A tyrosine on a strand of the target, a PH domain-containing protein, is the landmark of this site: the starting nanobody meets it with its framework, CDR2 and CDR3 alike. Around it lie more strand residues, a helix and the loop that ends the target chain. All structures and binding outcomes here come from computation, and none is measured.

The target sequence, possibly one domain of the protein: MLREKELNIKPRIYKVEYILNVDGLVDEREIYFEAESNSEAIHKWVRYFHLDPYVSFVCCTEVPIQWN

The starting binder, 123 residues long: EVQLVESGGGLVQPGRSLTLSCAASGFTVSTSTIGWYRQAPGKQRELVAAIRGSITLYADSVKGRFTISRDNAKNSIYLQMNSLRPEDTALYYCAKQEDSDSIVFGEPFFEYWGQGTQVTVSS

Predicted complex (target, then binder):
Amino acid sequence: MLREKELNIKPRIYKVEYILNVDGLVDEREIYFEAESNSEAIHKWVRYFHLDPYVSFVCCTEVPIQWN
Amino acid sequence: EVQLVESGGGLVQPGRSLTLSCAASGFTVSTSTIGWYRQAPGKQRELVAAIRGSITLYADSVKGRFTISRDNAKNSIYLQMNSLRPEDTALYYCAKQEDSDSIVFGEPFFEYWGQGTQVTVSS
């Protein structure tokens, strides 16, 4: 992160959208990961949530960032 | 002790502006991941904007209208909200993520939360 700025490498950020369904109440959620691809971001999401029976993946898209 | 104190909320007419402030203590904002979240009645809490180092990120619904910024000398984070709309009405929270080498933004990864400041946009 700070390492990337010092090396002048712009980080890439992906938004993972997912659903949390508890007792039939559906919540739309999102998490943003630094990643080099959709695949990498999805693998990061899976690592955090792979044991949670109430979450379901929806989609993953690269999002623009402002890097000063 | 980590603390986050929001201020600057209020009742404003549509099209007007507000600046929210988040005063931080117990940690340094310049090396932290900090976000603004909002929650309207009956809705889930959602990310509005986040800042980490030189990187800023905005929700699609506020891009071009809201600006997050940091003042390292005052150890504070700000949210400039322009062109306010009734749908921006919400309780606004400042939140801090646990330190991490990876860039991650998302409600499950934010451990410290302020009490919130109310923004009401009504004609």
């Amino acid at each position: 992160m700070l390492r990337e700025k010092e090396l002048n490498i712009k980080p890439r950020i992906y938004k993972v959208e997912y659903i949390l369904n508890v007792d039939g109440l559906v919540d739309e959620r999102e998490i943003y990961f630094e990643a080099e691809s959709n695949s990498e971001a999805i693998h990061k999401w899976v690592r955090y949530f792979h044991l949670d029976p109430y979450v379901s993946f929806v989609c993953c898209t690269e999002v623009p960032i402002q890097w000063n | 002790e980590v603390q986050l104190v929001e201020s600057g909320g209020g009742l404003v007419q549509p099209g007007r502006s507000l600046t929210l402030s988040c005063a931080a203590s117990g940690f340094t904002v310049s090396t932290s991941t900090i976000g603004w979240y909002r929650q309207a009645p009956g809705k889930q809490r959602e990310l509005v904007a986040a800042i980490r180092g030189s990187i800023t990120l905005y929700a699609d619904s506020v891009k071009g209208r809201f600006t997050i910024s940091r003042d390292n000398a005052k150890n504070s984070i700000y949210l400039q909200m322009n062109s306010l709309r009734p749908e921006d009405t919400a309780l606004y929270y400042c939140a801090k993520q646990e330190d991490s080498d990876s860039i991650v933004f998302g409600e499950p990864f934010f451990e410290y939360w302020g009490q919130g400041t109310q923004v009401t946009v009504s004609s």

Numbering runs sequentially along each chain and follows no antibody scheme. At the start, the binder's CDR3 pairs backbone to backbone with target Tyr32 and Glu34, while CDR2 does the same with target Gln66 and Asn68. Each trial edits the best design so far, called the template, and is compared with it.

Trial 1 puts valine in place of Ile55, a CDR2 residue that rests against target Pro11 and Ile65. The predicted call is that binding stays about the same, so the template stands. Valine keeps both partners, and binder Ile103 gains a backbone hydrogen bond to target Glu34. The extra carbon of isoleucine apparently adds little here.

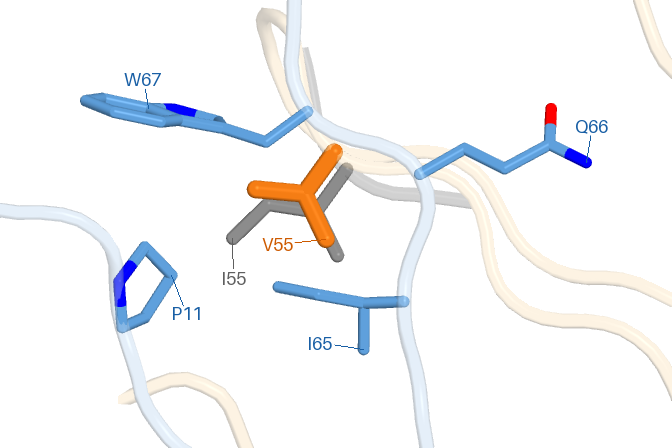
Valine (orange) in place of binder Ile55 (gray), with target Pro11, Ile65, Gln66 and Trp67 in blue. The close-ups each come from a single predicted structure, whose polar contacts are dashed; some don't hold up in repeat predictions, and the text doesn't count them.

Trial 2 puts methionine in place of Ile103 in CDR3. The isoleucine touches target Pro11, Ile13 and Glu34, and pairs with the Glu34 backbone. The computed verdict is neutral, and the edit is not kept. Methionine gives up Pro11 but holds the rest, which suggests that the Pro11 contact is dispensable at this position.

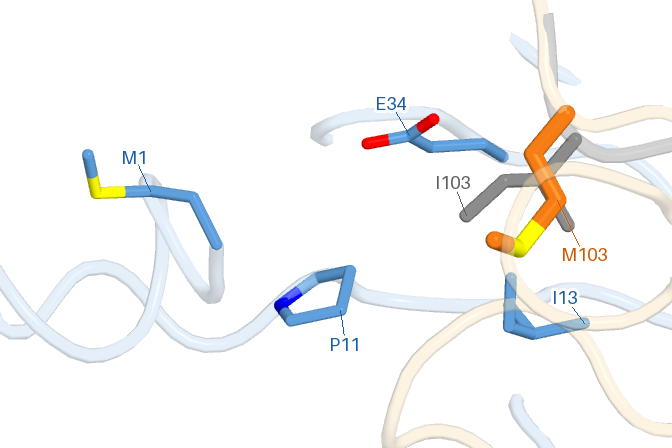
Methionine in place of binder Ile103, beside target Pro11, Ile13 and Glu34.

Trial 3 puts tyrosine in place of Asp101, a CDR3 residue that only grazes target Met1. The variant is predicted to perform worse than the template and is set aside. It has no reliable placement on the target, so contacts do not explain the loss.

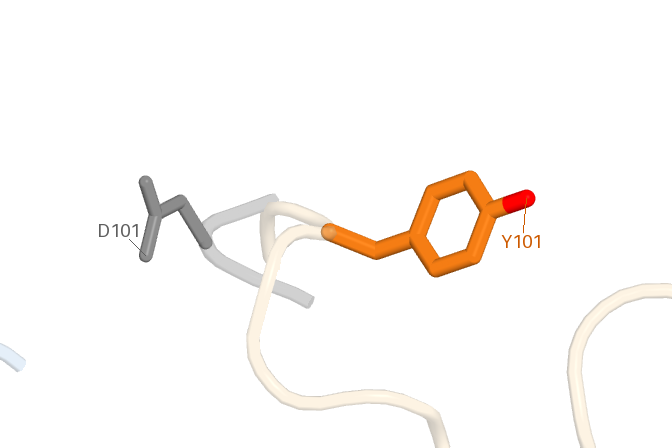
Tyrosine in place of binder Asp101, with no target residue near enough to draw.

Trial 4 puts isoleucine in place of Phe105 in CDR3. The phenylalanine lies against target Tyr32, and their backbones are hydrogen-bonded. The expected effect on affinity is strongly beneficial, and this variant becomes the template. Isoleucine keeps the backbone bond but loses the packing, so added contact cannot account for the gain. Side chains that branch at the beta carbon favor an extended backbone, and isoleucine may hold this stretch in a better shape for strand pairing.

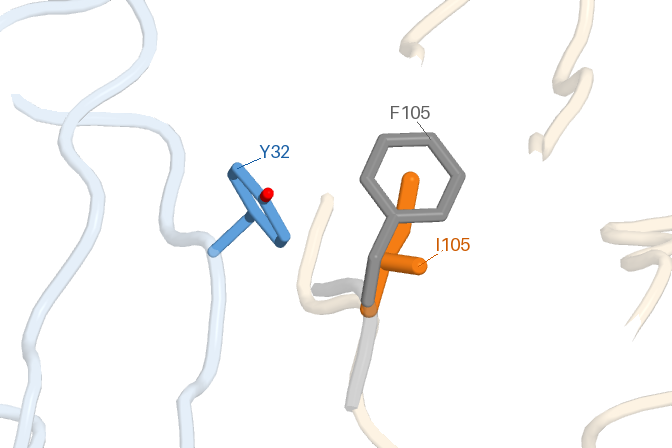
Isoleucine in place of binder Phe105, next to target Tyr32.

Trial 5 puts methionine in place of Phe109, whose ring reaches from CDR3 to both Ile31 on the target's strand and Tyr48 on its helix. Were the binder to take on this edit, the predicted result would be a large loss of binding, so Phe109 stays. Methionine reaches Tyr48 but lets go of Ile31. A thin, flexible chain probably cannot bridge strand and helix as a broad ring does.

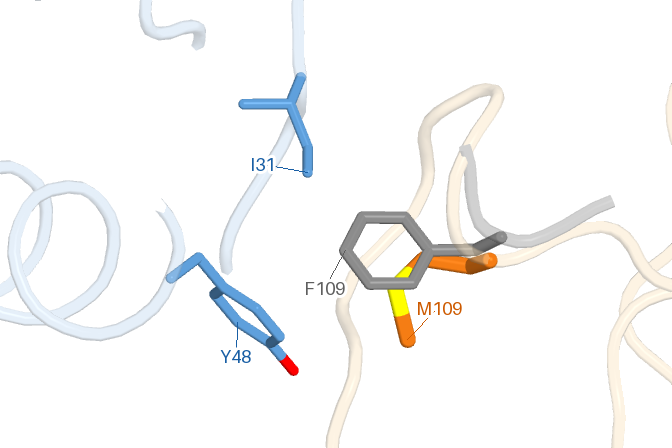
Methionine in place of binder Phe109, with target Ile31 and Tyr48.

Trial 6 puts histidine in place of Phe109, the same binder ring that meets target Ile31 and Tyr48. In this model, the edit appears to leave the binder far worse at binding, and it is dropped. No dependable pose emerges. Histidine is flat and aromatic but smaller and more polar, so a ring alone seems insufficient for this nonpolar patch.

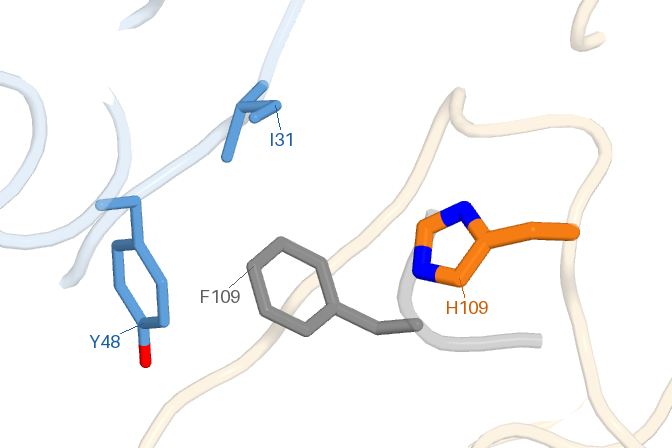
Histidine in place of binder Phe109, laid onto the template's pose beside target Ile31 and Tyr48.

Trial 7 combines threonine in place of Ser54 with histidine in place of Ile103. In the template, the serine touches target Trp67 and Asn68 and hydrogen-bonds to the Asn68 backbone, while the isoleucine meets target Pro11, Ile13 and Glu34. The predicted call is sharply reduced binding, and neither edit is kept. The variant's position on the target is uncertain. Threonine could crowd the end of the target chain, or histidine could be too polar for Pro11 and Ile13, but the trial cannot separate these possibilities.

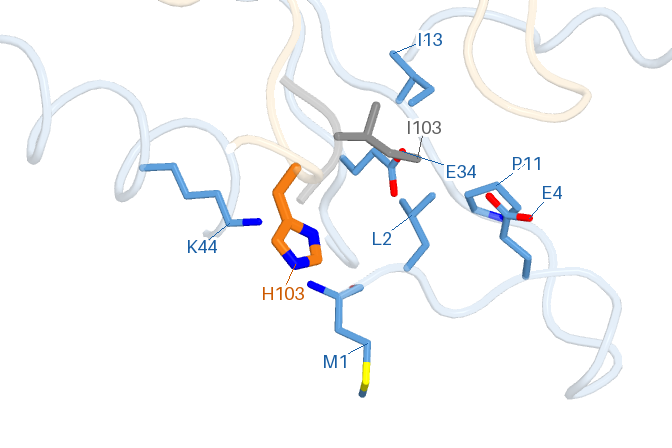
Histidine in place of binder Ile103, among target residues including Pro11, Ile13, Glu34 and Lys44.

Trial 8 puts leucine in place of Phe109, the binder's link between target Ile31 and Tyr48. The computed verdict is a large loss, and the template stands. The model offers no trustworthy complex. Since leucine is thoroughly hydrophobic, the likely lesson is that this patch needs the reach and flat face of phenylalanine as well as its nonpolar character.

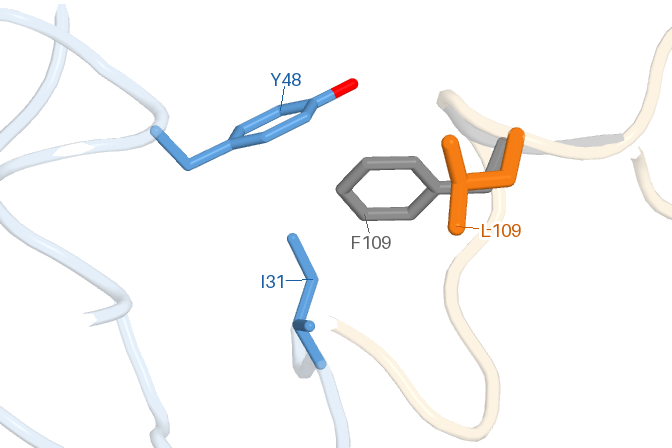
Leucine in place of binder Phe109, with target Ile31 and Tyr48.

Trial 9 pairs phenylalanine in place of Ile105 with methionine in place of Phe109. The old residues supply, respectively, the backbone bond to target Tyr32 and the packing against target Ile31 and Tyr48. The variant is predicted to perform far worse than the template and is discarded. Its pose is unresolved, but the result agrees with trials 4 and 5, where each incoming residue is the poorer choice on its own.

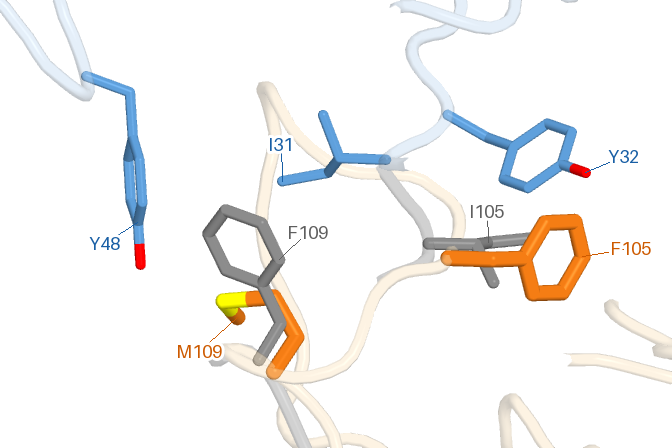
Phenylalanine in place of binder Ile105 and methionine in place of binder Phe109, with target Ile31, Tyr32 and Tyr48.

Trial 10 puts phenylalanine in place of Leu57, a CDR2 residue that sits against target Tyr32 and Ile65. The expected effect on affinity is beneficial, and Phe57 joins Ile105 in the template. The ring keeps Tyr32 and leaves Ile65 as the pose shifts. Binder Thr56 gains a hydrogen bond to the backbone of target Gln66 and takes over from binder Ser54 in packing against target Asn68, while binder Ile103 adds a backbone bond to target Glu34. The benefit may come from setting an aromatic ring against the tyrosine, from the resettled loops, or from both.

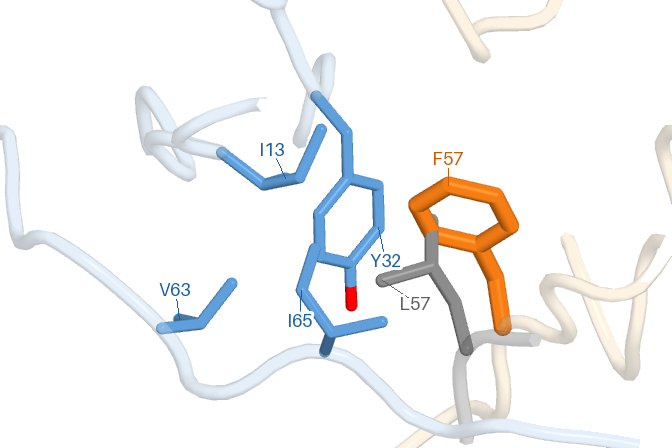
Phenylalanine in place of binder Leu57, with target Ile13, Tyr32, Val63 and Ile65.

Trial 11 brings asparagine in place of Asp101, which now rests on target Met1, and leucine in place of Phe109, the partner of target Ile31 and Tyr48. Were the binder to take on both, a large loss of binding would be expected, so the template is unchanged. No firm contacts can be read. Leu109 alone is costly in trial 8 and could explain this result, leaving the effect of asparagine unknown.

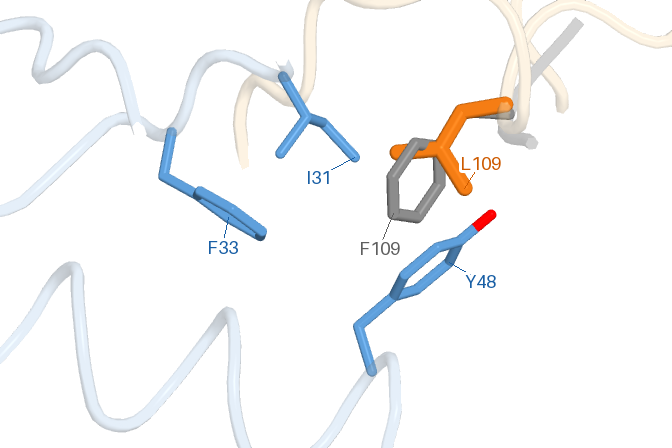
Leucine in place of binder Phe109, with target Ile31, Phe33 and Tyr48.

Trial 12 makes two CDR2 edits, serine in place of Arg52 and asparagine in place of Thr56. The arginine has no lasting contact with the target, whereas the threonine bonds to the backbone of target Gln66 and touches Asn68. In this model, the pair appears to leave the binder better at binding, and both enter the template. Ser52 also has no steady partner. Asn56 keeps the backbone pairing and the packing, but trades threonine's additional bond to Gln66 for one to Asn68. Binder Gly53 gains a backbone bond to Asn68 too, while binder Ile103 loses target Pro11. Better hydrogen bonding around Asn68 is a plausible reason, though neither edit can be credited alone.

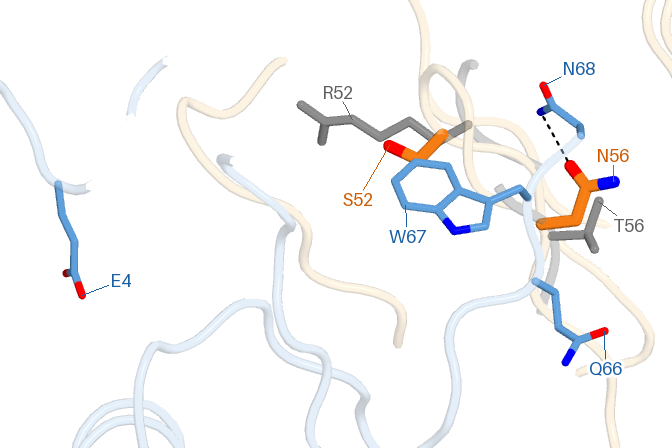
Asparagine in place of binder Thr56 and serine in place of binder Arg52, with target Glu4, Gln66, Trp67 and Asn68.

Trial 13 puts leucine in place of Phe109 on this updated template, where the ring still spans target Ile31 and Tyr48. The predicted call is greatly reduced binding, and the edit is rejected. The model cannot place the variant with confidence. The changes in CDR2 apparently do not relieve the need for the ring in CDR3.

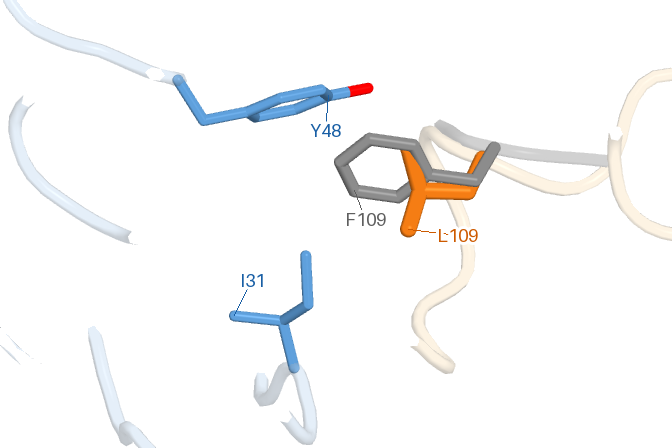
Leucine in place of binder Phe109, beside target Ile31 and Tyr48.

Trial 14 puts lysine in place of Ser102 and valine in place of Gly106, both in CDR3. The serine leans on target Glu34, and the glycine just brushes target Glu30 and Ile31. The computed verdict is a large loss, and both edits are left behind. With no settled pose, there is no evidence of the salt bridge that lysine might make with Glu34. Valine may not fit where glycine sits, or lysine may be too long, but the cause remains open.

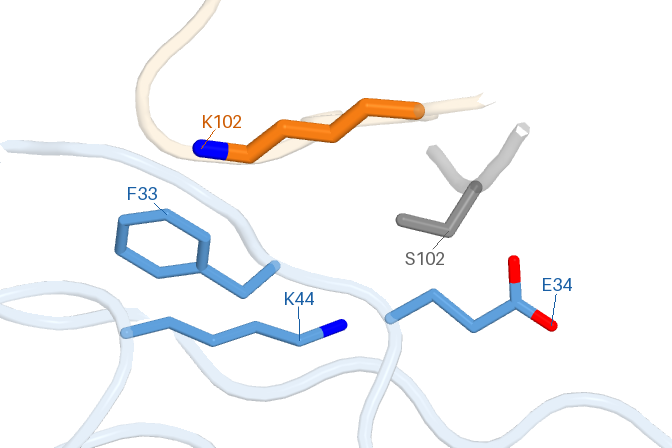
Lysine in place of binder Ser102, laid onto the template's pose near target Phe33, Glu34 and Lys44.

Trial 15 puts leucine in place of Phe57 and glutamate in place of Ile105. In the current template, Phe57 touches target Ile13 and Tyr32, and Ile105 now packs against Tyr32 besides pairing with its backbone. The variant is predicted to perform far worse than the template and goes no further. Its binding geometry is uncertain. Leucine undoes the edit of trial 10, and glutamate would bring a charge into a nonpolar contact, so both may contribute.

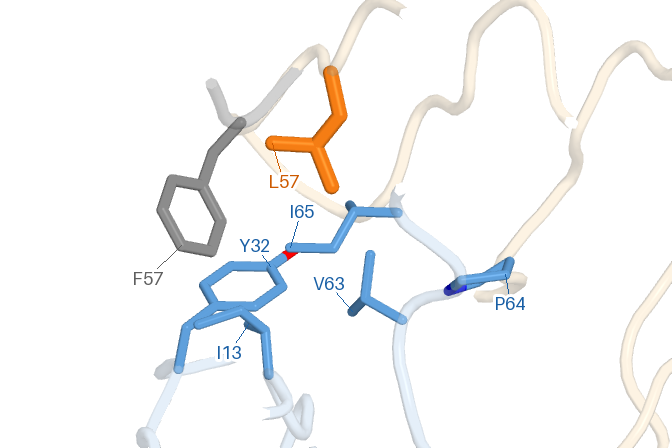
Leucine in place of binder Phe57, with target Ile13, Tyr32, Val63, Pro64 and Ile65.

Trial 16 puts threonine in place of Ile105, the binder's backbone and packing partner for target Tyr32. The expected effect on affinity is strongly detrimental, so isoleucine stays. No reliable complex is found, yet the chemistry is instructive. Threonine shares isoleucine's beta branch but is smaller and carries a hydroxyl, which suggests that strand preference must come with nonpolar bulk.

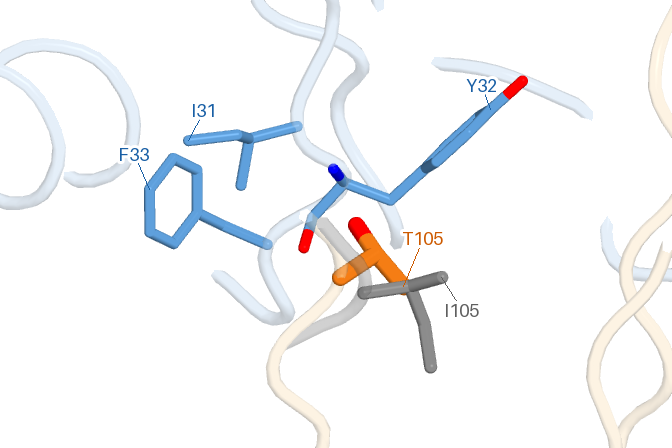
Threonine in place of binder Ile105, laid onto the template's pose with target Ile31, Tyr32 and Phe33.

Trial 17 puts glutamine in place of Asn56 and tryptophan in place of Tyr58, both in CDR2. The asparagine bonds to target Gln66 and Asn68, while the tyrosine only skims target Tyr32. Were the binder to take on these edits, the modelled result would be a large loss of binding, so neither is adopted. Gln56 keeps the backbone pairing with Gln66 but loses Asn68 altogether, and Trp58 settles against Gln66. Binder Ser54 picks up packing with Asn68, but binder Gly53 loses its bond there, and both Ser54 and Ile55 come away from target Trp67. A looser hold on the target's terminal loop probably explains the result, and either larger side chain could cause it.

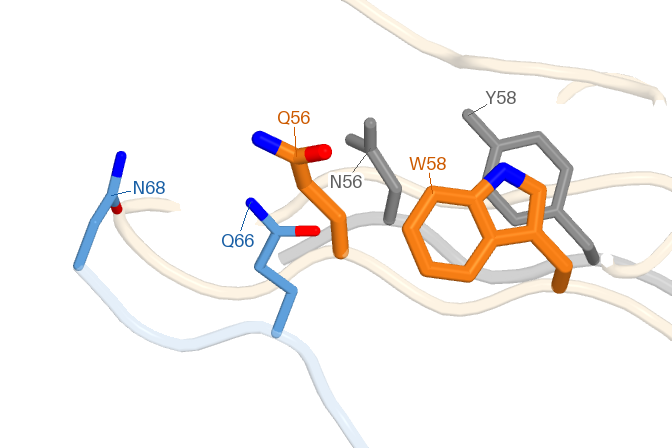
Glutamine in place of binder Asn56 and tryptophan in place of binder Tyr58, with target Gln66 and Asn68.

Trial 18 puts alanine in place of Ile105, which meets target Tyr32 through both packing and backbone pairing. In this model, the edit appears to leave the binder far worse at binding, and the template stands. The variant has no well-defined pose. Alanine offers neither a beta branch nor much nonpolar surface, in keeping with the idea that this position needs both.

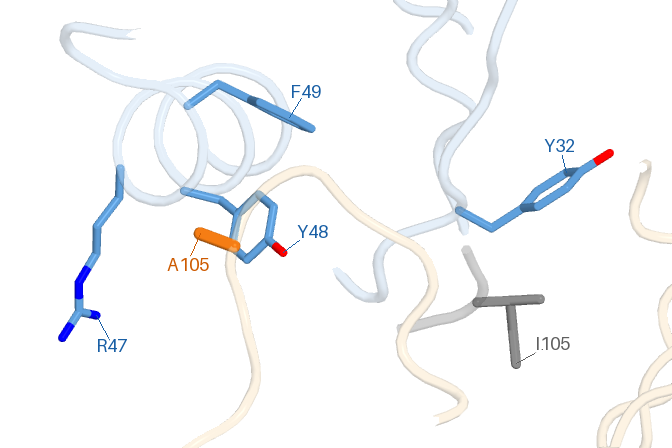
Alanine in place of binder Ile105, laid onto the template's pose with target Tyr32, Arg47, Tyr48 and Phe49.

The best design overall is the template from trial 12, which is predicted to bind far better than the start. It carries serine in place of Arg52, asparagine in place of Thr56, phenylalanine in place of Leu57 and isoleucine in place of Phe105, and its interface is modelled with confidence.

Its sequence: EVQLVESGGGLVQPGRSLTLSCAASGFTVSTSTIGWYRQAPGKQRELVAAISGSINFYADSVKGRFTISRDNAKNSIYLQMNSLRPEDTALYYCAKQEDSDSIVIGEPFFEYWGQGTQVTVSS

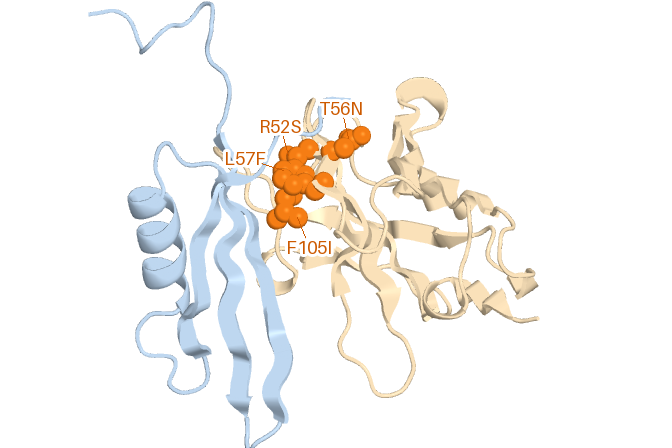
The whole final complex, with the target in pale blue, the binder in pale orange and the side chains that differ from the start as orange spheres.

The predictions favor a binder that pairs backbones with two parts of this target and supports that pairing with well-fitted side chains. Along the target's strand, CDR3 positions 103 and 105 bond to Glu34 and Tyr32, with binder Val104 against target Phe33 between them. Position 105 favors isoleucine, both beta-branched and nonpolar, over phenylalanine, threonine or alanine. Position 103 accepts either isoleucine or methionine against target Ile13. Position 109 favors phenylalanine spanning target Ile31 and Tyr48, and methionine, leucine and histidine are all to be avoided there.

At the target's terminal loop, the predictions favor a CDR2 that hydrogen-bonds to Gln66 and Asn68, with an aliphatic residue at 55 and a short polar one at 56, best seen as Asn56 together with Ser52. Position 57 favors an aromatic ring against target Tyr32 and Ile13. The framework adds polar contacts that no trial tests: binder Gln44 bonds to target Glu28 and Arg29, and binder Asp60 forms a salt bridge with target Lys15. The predictions also argue against tyrosine at 101 and against the paired edits tried at 54 and 103, at 102 and 106, and at 56 and 58, although the share of each edit within those pairs is unknown.